# Design review: an antibody Fv against V-ATPase subunit H

The starting design was an antibody Fv modelled across helices and connecting loops of its target, an ATPase V1 complex subunit H C-terminal domain-containing protein from Bilateria.

Target sequence: MFPSSFDEYATEVKSGRLEWSPVHRSAQFWRENAPRLNEKNYELLRILIHLLETSRDTQVLSVASYDIGEYVRHYPRGKHVIEQLGGKQLVMQLLSHEDPNVRYEALLAVQKLMVHNWEYLGRQLEKEQNTTTTKPTTGSGVLTAKS

Starting design: VH: DVQLQESGPSLVKPSQTLSLTCSVTGDSITRGPWSWIRKFPGNRLEYMGYVNFFGRTTYNPSLKSRISITRDTSKNQYYLDLNSVTTEDTATYYCANGGLEYWGQGTLVTVSA VL: DIVLTQSPATLSVTPGNSVSLSCRASQSVDPFLHWYQQKSHESPRLLIKYADVLESGIPSRFRGRGRGTRFRLSINSVETEDFGMYFCQQSDSPNRTFGGGTKLEIK

Here is the predicted structure of the unmutated complex.
């Protein structure tokens, strides 16, 4: 029996050695499998976020940032999930990374976390009183706009 | 290919500051988080903290405000300062990367009068 | 702090036999439980990450498993080079912690 593309993705993530294999950039993979990243108490997402905190490998950081962005793009509540797991803060820190590819992928992920969920983000910022980091990227101040 | 090497004094008097250097070769310290860990007599390991890729630190709360981790990117080195040491700080000190995959060889620091 | 309790403290084994080491956490750290080996006069070596993922270059006789608060490291057919200390370590919280260790020694 051959493993599914999701099984191969899960194996790659759990190894901590992320590469630009074709599944990461496959819109079909994300459409079919994004909700599955919720399984086992968000196991794969939590590993991706942990890699953002601990990895020194710029490819790992870039792929993990990209995958978080794609999860958010393809799962309607993904912005909320990533924020609750602490992933938003870590991706925002990577906007200051020395590597331009890491910065690029982090920026794209942050944009996906911000653009179509301003009302949701506003409620989450109100709940997160113990942190006051409210300086998102510019150009996103109109929270009443609908997608 | 990444190598880490601790250096510093092997004997420190109580109430003084313990200062150690970790020299990193085979990679730039700006690329990731770098950690300090210590092992006490009796084989108990304690994670002390790390400095991340842009210089921010996270410390073990039990070390309170006694600990400082800094870096010098031009020398590819990062440092541990532990203030107001006591004999209970006698340990082998290790530097390691943030994921604790690569460790230095360790340096024994004895705190005694 | 998340407390990791390892048992037994010492495990005596004849080379060729298999062993299992226990690590229990005071709260769930799943999957962020890792296993290290430390031989005399050496630095710790990562064996298993994320409870059950074998680190590159580590022999397949090492196997990790566990969920939630209960984790085990198995060594099938212990070799003479395997004797030393074994530590579990959690990275679920920013304040990483280690277990107290299990000494694996020759019987």
């Amino acid at each position: 029996m051959f493993p599914s593309s999701f099984d191969e993705y899960a194996t790659e993530v759990k190894s901590g050695r992320l590469e630009w294999s074709p599944v990461h950039r496959s819109a079909q993979f994300w459409r079919e499998n994004a909700p599955r990243l919720n399984e086992k108490n968000y196991e794969l997402l939590r590993i991706l976020i942990h890699l953002l905190e601990t990895s020194r490998d710029t490819q790992v950081l870039s792929v993990a940032s990209y995958d978080i962005g794609e999860y958010v793009r393809h799962y309607p509540r993904g912005k909320h999930v990533i924020e609750q797991l602490g992933g938003k803060q870590l991706v925002m820190q990577l906007l200051s990374h020395e590597d331009p590819n890491v910065r690029y992928e982090a920026l794209l992920a942050v944009q996906k976390l911000m653009v179509h969920n301003w009302e949701y983000l506003g409620r989450q910022l109100e709940k997160e009183q113990n942190t006051t980091t409210t300086k998102p990227t510019t150009g996103s101040g109109v929270l009443t706009a609908k997608s | 290919d990444v190598q880490l090497q601790e250096s510093g004094p092997s004997l420190v008097k109580p109430s003084q500051t313990l200062s150690l250097t970790c020299s990193v070769t085979g990679d730039s310290i700006t690329r990731g988080p770098w950690s300090w860990i210590r092992k006490f007599p009796g084989n108990r390991l304690e994670y002390m903290g790390y400095v991340n890729f842009f210089g921010r630190t996270t410390y073990n709360p039990s070390l309170k405000s006694r600990i400082s981790i800094t870096r010098d990117t031009s020398k590819n080195q990062y440092y541990l300062d532990l203030n107001s040491v006591t004999t209970e700080d006698t340990a082998t000190y290790y530097c390691a990367n943030g994921g604790l995959e690569y460790w230095g060889q360790g340096t024994l620091v004895t705190v005694s009068a | 702090d998340i407390v990791l309790t390892q048992s037994p403290a010492t495990l005596s084994v004849t080379p060729g036999n298999s062993v299992s080491l226990s690590c229990r956490a005071s709260q769930s750290v799943d999957p962020f439980l890792h296993w290290y080996q430390q031989k005399s006069h050496e630095s710790p070596r990562l064996l298993i990450k994320y409870a059950d993922v074998l680190e590159s270059g580590i022999p397949s006789r090492f196997r990790g498993r566990g969920r939630g608060t209960r984790f085990r490291l198995s060594i099938n057919s212990v070799e003479t080079e395997d004797f030393g200390m074994y530590f579990c370590q959690q990275s679920d919280s920013p304040n990483r912690t280690f277990g107290g260790g299990t000494k694996l020694e020759i019987k």

All structures and changes in binding came from computation, not experiment. Binder residues are labelled VH or VL and numbered sequentially along each chain.

VH reached target Arg56 and Glu98 through CDR-H1 and laid CDR-H2 against target Gln93, Leu94 and His97. VL covered the target helix running through Glu43, Arg46, Ile47, His50 and Glu53, and extended to target Lys14 and Ser15. Each mutant was made from, and compared with, the best design so far, called the template.

## 1. VH Ser28 to Lys

Changing VH Ser28 to Lys brought a predicted gain in complex formation. The CDR-H1 serine had made no lasting contact, and the lysine only brushed target Glu98, but nearby VH Arg31 gained a backbone hydrogen bond to target His97. A positive charge near the glutamate, or a small adjustment of the loop, may have helped. This mutant became the template.

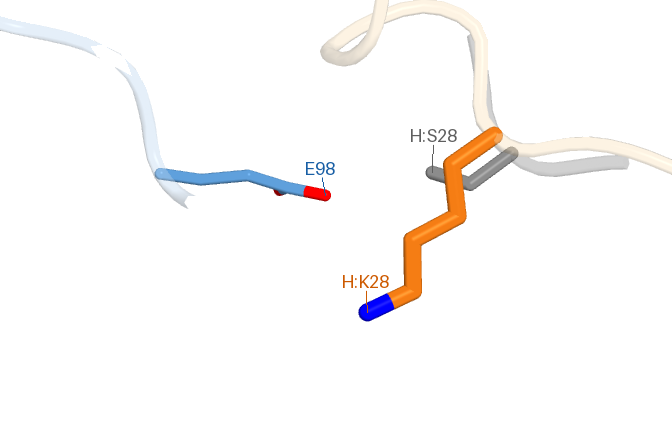
VH Ser28 to Lys beside target Glu98, with the old side chain in gray, the new one in orange and the target in blue. These views use one predicted model apiece and draw its polar contacts as dashes; the text follows the consensus of the predictions, so the two can differ.

## 2. VL Asp92 to Ile

Edited from VL Asp92 to Ile, the Fv was predicted to bind far less strongly. The CDR-L3 aspartate had formed a salt bridge with target Arg46, which the uncharged isoleucine merely grazed. The bond from VH Arg31 to target His97 also disappeared. Leaving the arginine without its acidic partner was the likely cost, and the aspartate stayed.

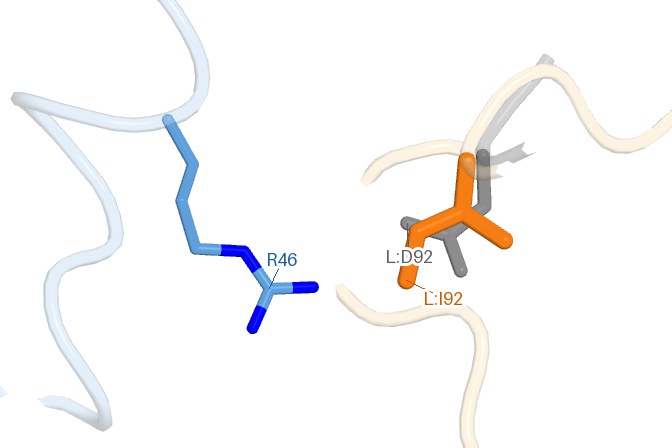
VL Asp92 to Ile, shown with target Arg46.

## 3. VL Phe32 to Tyr

With VL Phe32 changed to Tyr, the modelled hold on the target loosened greatly. The CDR-L1 phenylalanine had nestled against target Arg46, Ile47 and His50. The mutant could not be placed reliably on the target, so its contacts were unknown. The added hydroxyl may have lacked room or a hydrogen-bonding partner. The edit was dropped.

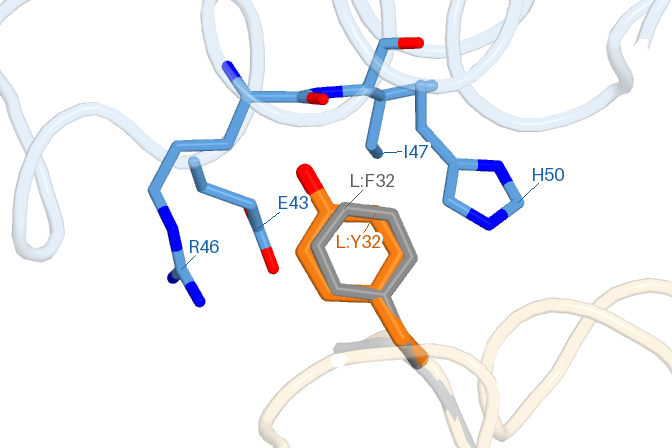
VL Phe32 to Tyr, laid onto the template's pose among target Glu43, Arg46, Ile47 and His50.

## 4. VH Lys28 to Tyr

For VH Lys28 to Tyr, the computed consequence was a loss in complex formation. Like the lysine, the tyrosine only skimmed target Glu98, but the backbone hydrogen bond from VH Arg31 to target His97 was gone. Neither serine nor tyrosine had supported that bond, suggesting that lysine helped through its charge more than its size. The template kept lysine.

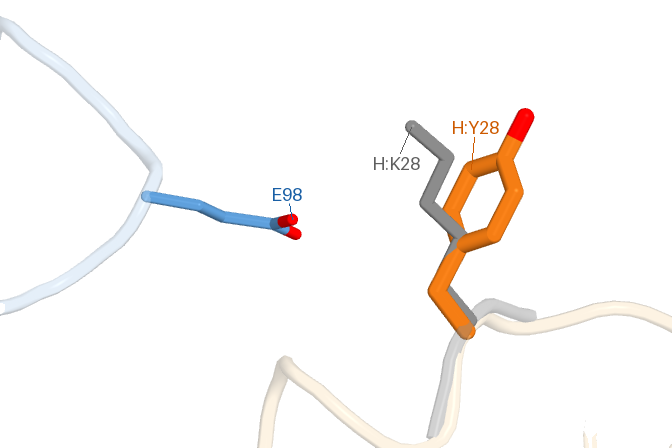
VH Lys28 to Tyr near target Glu98.

## 5. VL Arg96 to His

After VL Arg96 was changed to His, the binder was expected to bind much more weakly. The CDR-L3 arginine had made a salt bridge with target Glu53. Histidine is shorter and mostly neutral, so it probably could not sustain that pairing, although the mutant complex was too uncertain to show this. Arginine was retained.

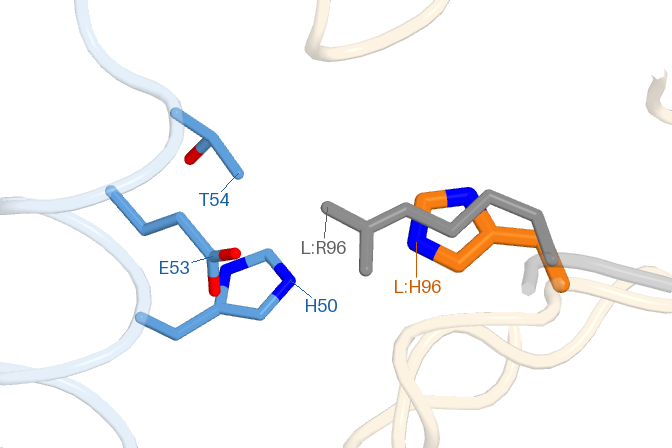
VL Arg96 to His, with target His50, Glu53 and Thr54.

## 6. VL Asp92 to Glu

With VL Asp92 changed to Glu, the predicted hold was essentially unchanged. The longer acid preserved the salt bridge with target Arg46, while neighbouring VL Ser91 lost its backbone hydrogen bond to target His50. Set beside the isoleucine mutant, this suggested that negative charge mattered more here than exact length. The template kept aspartate.

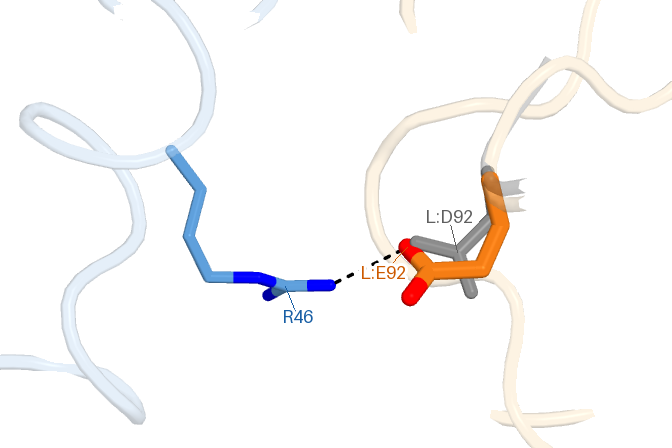
VL Asp92 to Glu opposite target Arg46.

## 7. VL Lys49 to Trp

Changing VL Lys49 to Trp produced a large predicted loss in complex formation. This framework lysine had hydrogen-bonded to the backbone of target Ser15, despite lying near the like charge of target Arg17. Tryptophan made only glancing contact with target Ser15, Gly16 and Arg17.

Elsewhere, VL Tyr50 gained packing and a hydrogen bond with target His50, and VH Tyr102 bonded to target Arg56 as VH Trp34 lost its packing there. The lysine's hydrogen bond may have been worth more than relief from repulsion, or the bulky ring may have fitted poorly. The edit was set aside.

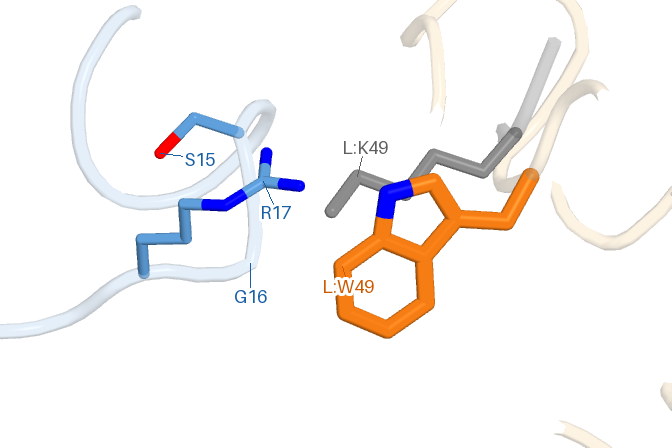
VL Lys49 to Trp alongside target Ser15, Gly16 and Arg17.

## 8. VH Asp27 to Tyr

Edited from VH Asp27 to Tyr, the Fv was computed to bind far less strongly. The CDR-H1 aspartate had both rested against target Arg56 and formed a salt bridge with it. Tyrosine kept the packing and hydrogen-bonded to that arginine's backbone, but offered no countercharge.

VH Lys28 gained a salt bridge with target Glu98, and VH Tyr102 gained packing and a hydrogen bond at target Arg56, where VH Trp34 no longer packed. The additions apparently could not replace the original charge pair, and the template was unchanged.

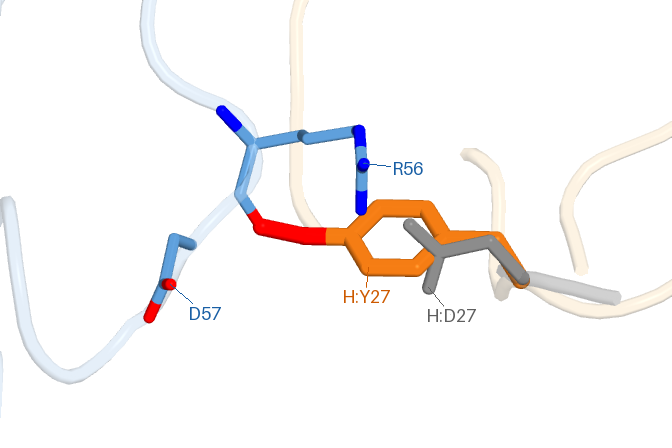
VH Asp27 to Tyr, with target Arg56 and Asp57.

## 9. VH Asp27 to Leu

With VH Asp27 changed to Leu, the predicted grip loosened sharply. Leucine still lay against target Arg56, without the salt bridge. VH Tyr102 again gained a hydrogen bond to that arginine and VH Trp34 again lost its packing, while VL Ser91 lost its backbone bond to target His50. Two different neutral residues had now kept contact yet fared badly, pointing to the charge as the important feature. Aspartate remained.

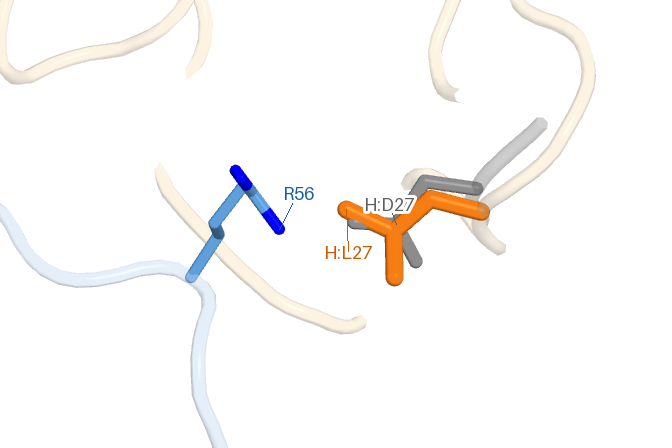
VH Asp27 to Leu next to target Arg56.

## 10. VH Thr30 to Leu

For VH Thr30 to Leu, the modelled consequence was a large loss in complex formation. The CDR-H1 threonine had hydrogen-bonded to target Glu98, which leucine scarcely touched. The bond from VH Arg31 to target His97 and the packing of VH Trp34 on target Arg56 also vanished. New contacts from VH Phe54 to target Ser96 and VL Tyr50 to target His50 did not compensate. A small polar side chain probably suited both the carboxylate and the loop, and threonine was kept.

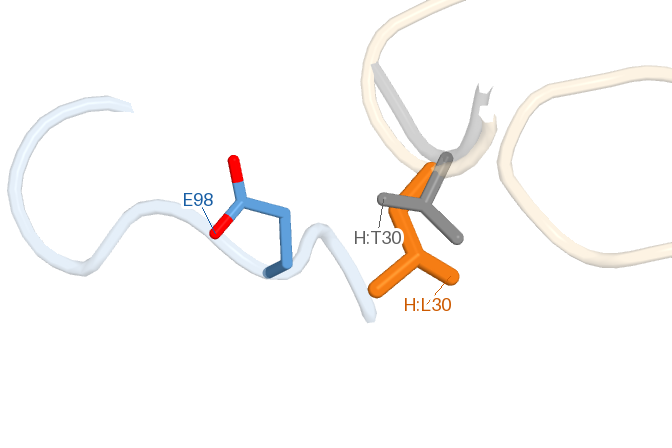
VH Thr30 to Leu, shown with target Glu98.

## 11. VH Tyr102 to Trp

After VH Tyr102 was changed to Trp, the binder was expected to bind less strongly. The CDR-H3 tyrosine had only brushed target Arg56, whereas tryptophan packed against it. Aromatic rings often pair well with arginine, so the contacts did not explain the decline. The edit was not carried forward.

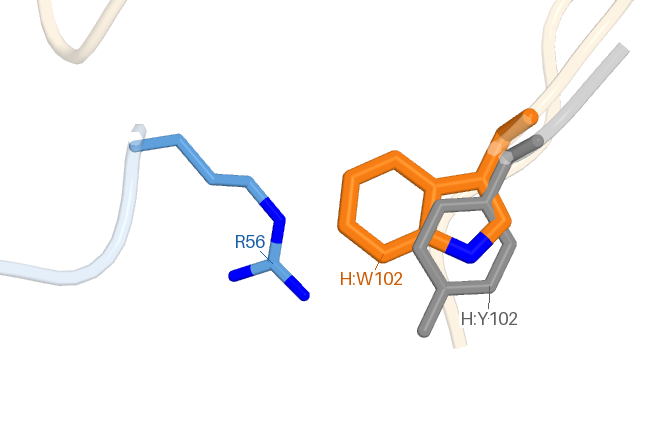
VH Tyr102 to Trp beside target Arg56.

## 12. VH Phe53 to Gln

With VH Phe53 changed to Gln, the computed hold loosened. The CDR-H2 ring had lain against target Gln93, Leu94 and His97, while glutamine only grazed target Leu52, Leu94 and His97. VH Asn52 gained a hydrogen bond to target Gln93 and VH Phe54 settled onto target Leu94 and Ser96, but VH Arg31 lost its bond to target His97. This partly hydrophobic patch seemed to prefer a broad ring to a flexible amide. Phenylalanine stayed.

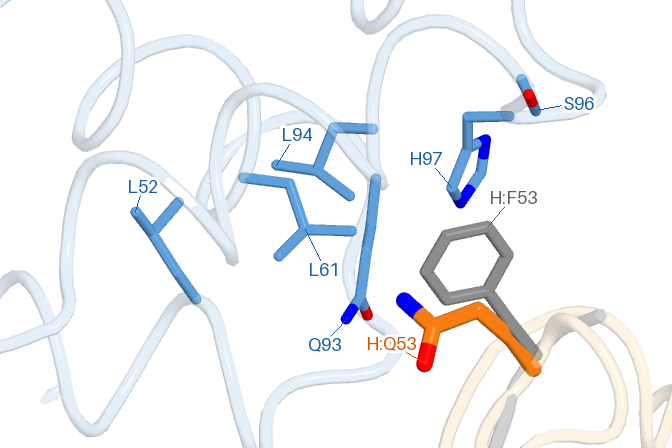
VH Phe53 to Gln among target Leu52, Leu61, Gln93, Leu94, Ser96 and His97.

## 13. VL Val53 to Ser

Changing VL Val53 to Ser gave a predicted gain in complex formation. The CDR-L2 valine had rested against target Lys14. Serine kept that contact and added a hydrogen bond to the lysine's backbone, something valine's side chain cannot make.

VL Tyr50 also gained a hydrogen bond to target His50 and VH Arg31 packed against target His97, although VL Arg67 came near the like charge of target Lys40. Adding a polar bond without giving up packing plausibly explained the improvement. This mutant became the template.

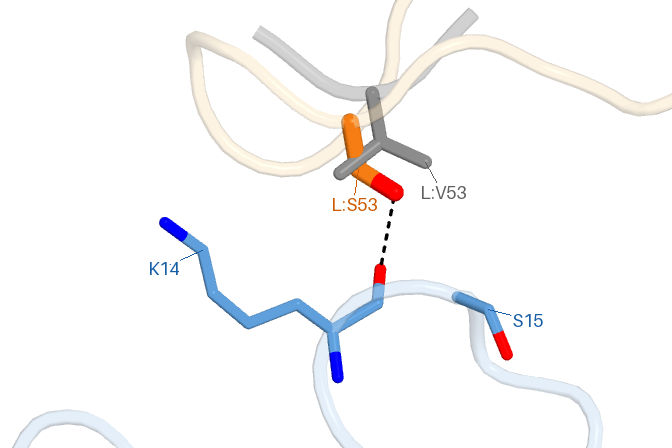
VL Val53 to Ser, with target Lys14 and Ser15.

## 14. VL Glu55 to Pro

Edited from VL Glu55 to Pro, the Fv was predicted to bind less strongly. The CDR-L2 glutamate had lightly touched target Arg17, and proline made no persistent contact. So faint a contact explained little, though the edit may have removed a longer-range attraction or constrained the backbone. Glutamate was retained.

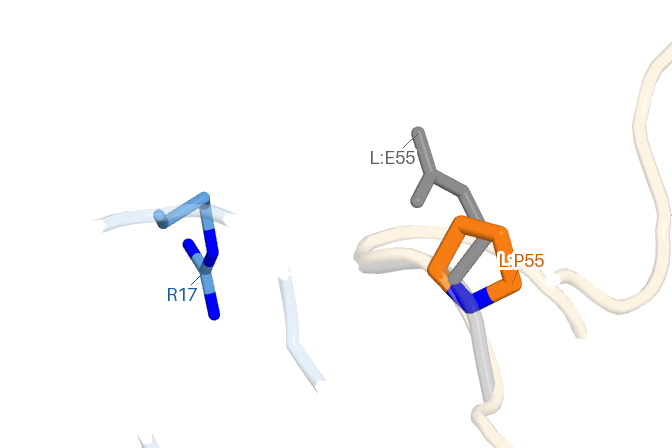
VL Glu55 to Pro near target Arg17.

## The final design

The best design overall carried VH Ser28 to Lys and VL Val53 to Ser. Its predicted binding was far better than that of the starting design, and its interface was modelled with confidence.

Final sequence: VH: DVQLQESGPSLVKPSQTLSLTCSVTGDKITRGPWSWIRKFPGNRLEYMGYVNFFGRTTYNPSLKSRISITRDTSKNQYYLDLNSVTTEDTATYYCANGGLEYWGQGTLVTVSA VL: DIVLTQSPATLSVTPGNSVSLSCRASQSVDPFLHWYQQKSHESPRLLIKYADSLESGIPSRFRGRGRGTRFRLSINSVETEDFGMYFCQQSDSPNRTFGGGTKLEIK

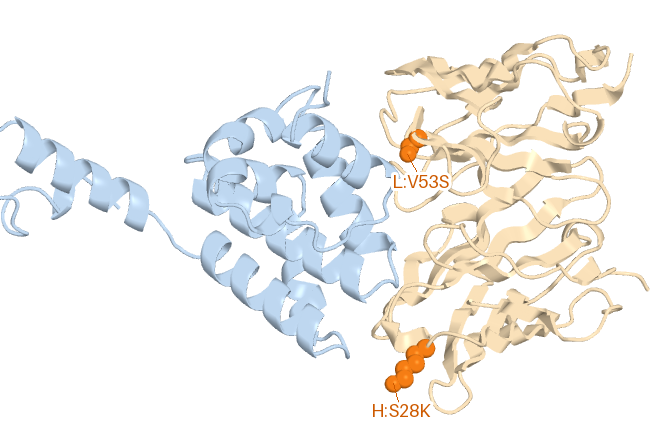
The whole final complex, with the target in pale blue, the binder in pale orange and the side chains that differ from the start as orange spheres.

## What this target wants

Above all, the predictions favored complementary charges: VH Asp27 against target Arg56, Asp or Glu at VL position 92 against target Arg46, and VL Arg96 against target Glu53. Near target Glu98, they preferred the small hydrogen-bonding VH Thr30 and the positive VH Lys28. The final model also had salt bridges from VH Arg31 to target Glu98 and from VL Asp52 to target Lys14, though neither binder position was edited.

Phenylalanine was favored at VL position 32, against target Arg46, Ile47 and His50, and at VH position 53, against the patch around target Leu94, though each was compared with only one alternative. The backbone of target Lys14 and Ser15 was best served by the hydrogen-bond donors VL Ser53 and VL Lys49.

The predictions argued against neutralizing the tested salt bridges, trading polar bonds for hydrophobic bulk, adding a hydroxyl to VL Phe32, enlarging VH Tyr102 to Trp or replacing VL Glu55 with Pro. Keeping the well-matched charge pairs and hydrogen bonds generally counted for more than adding contacts around them.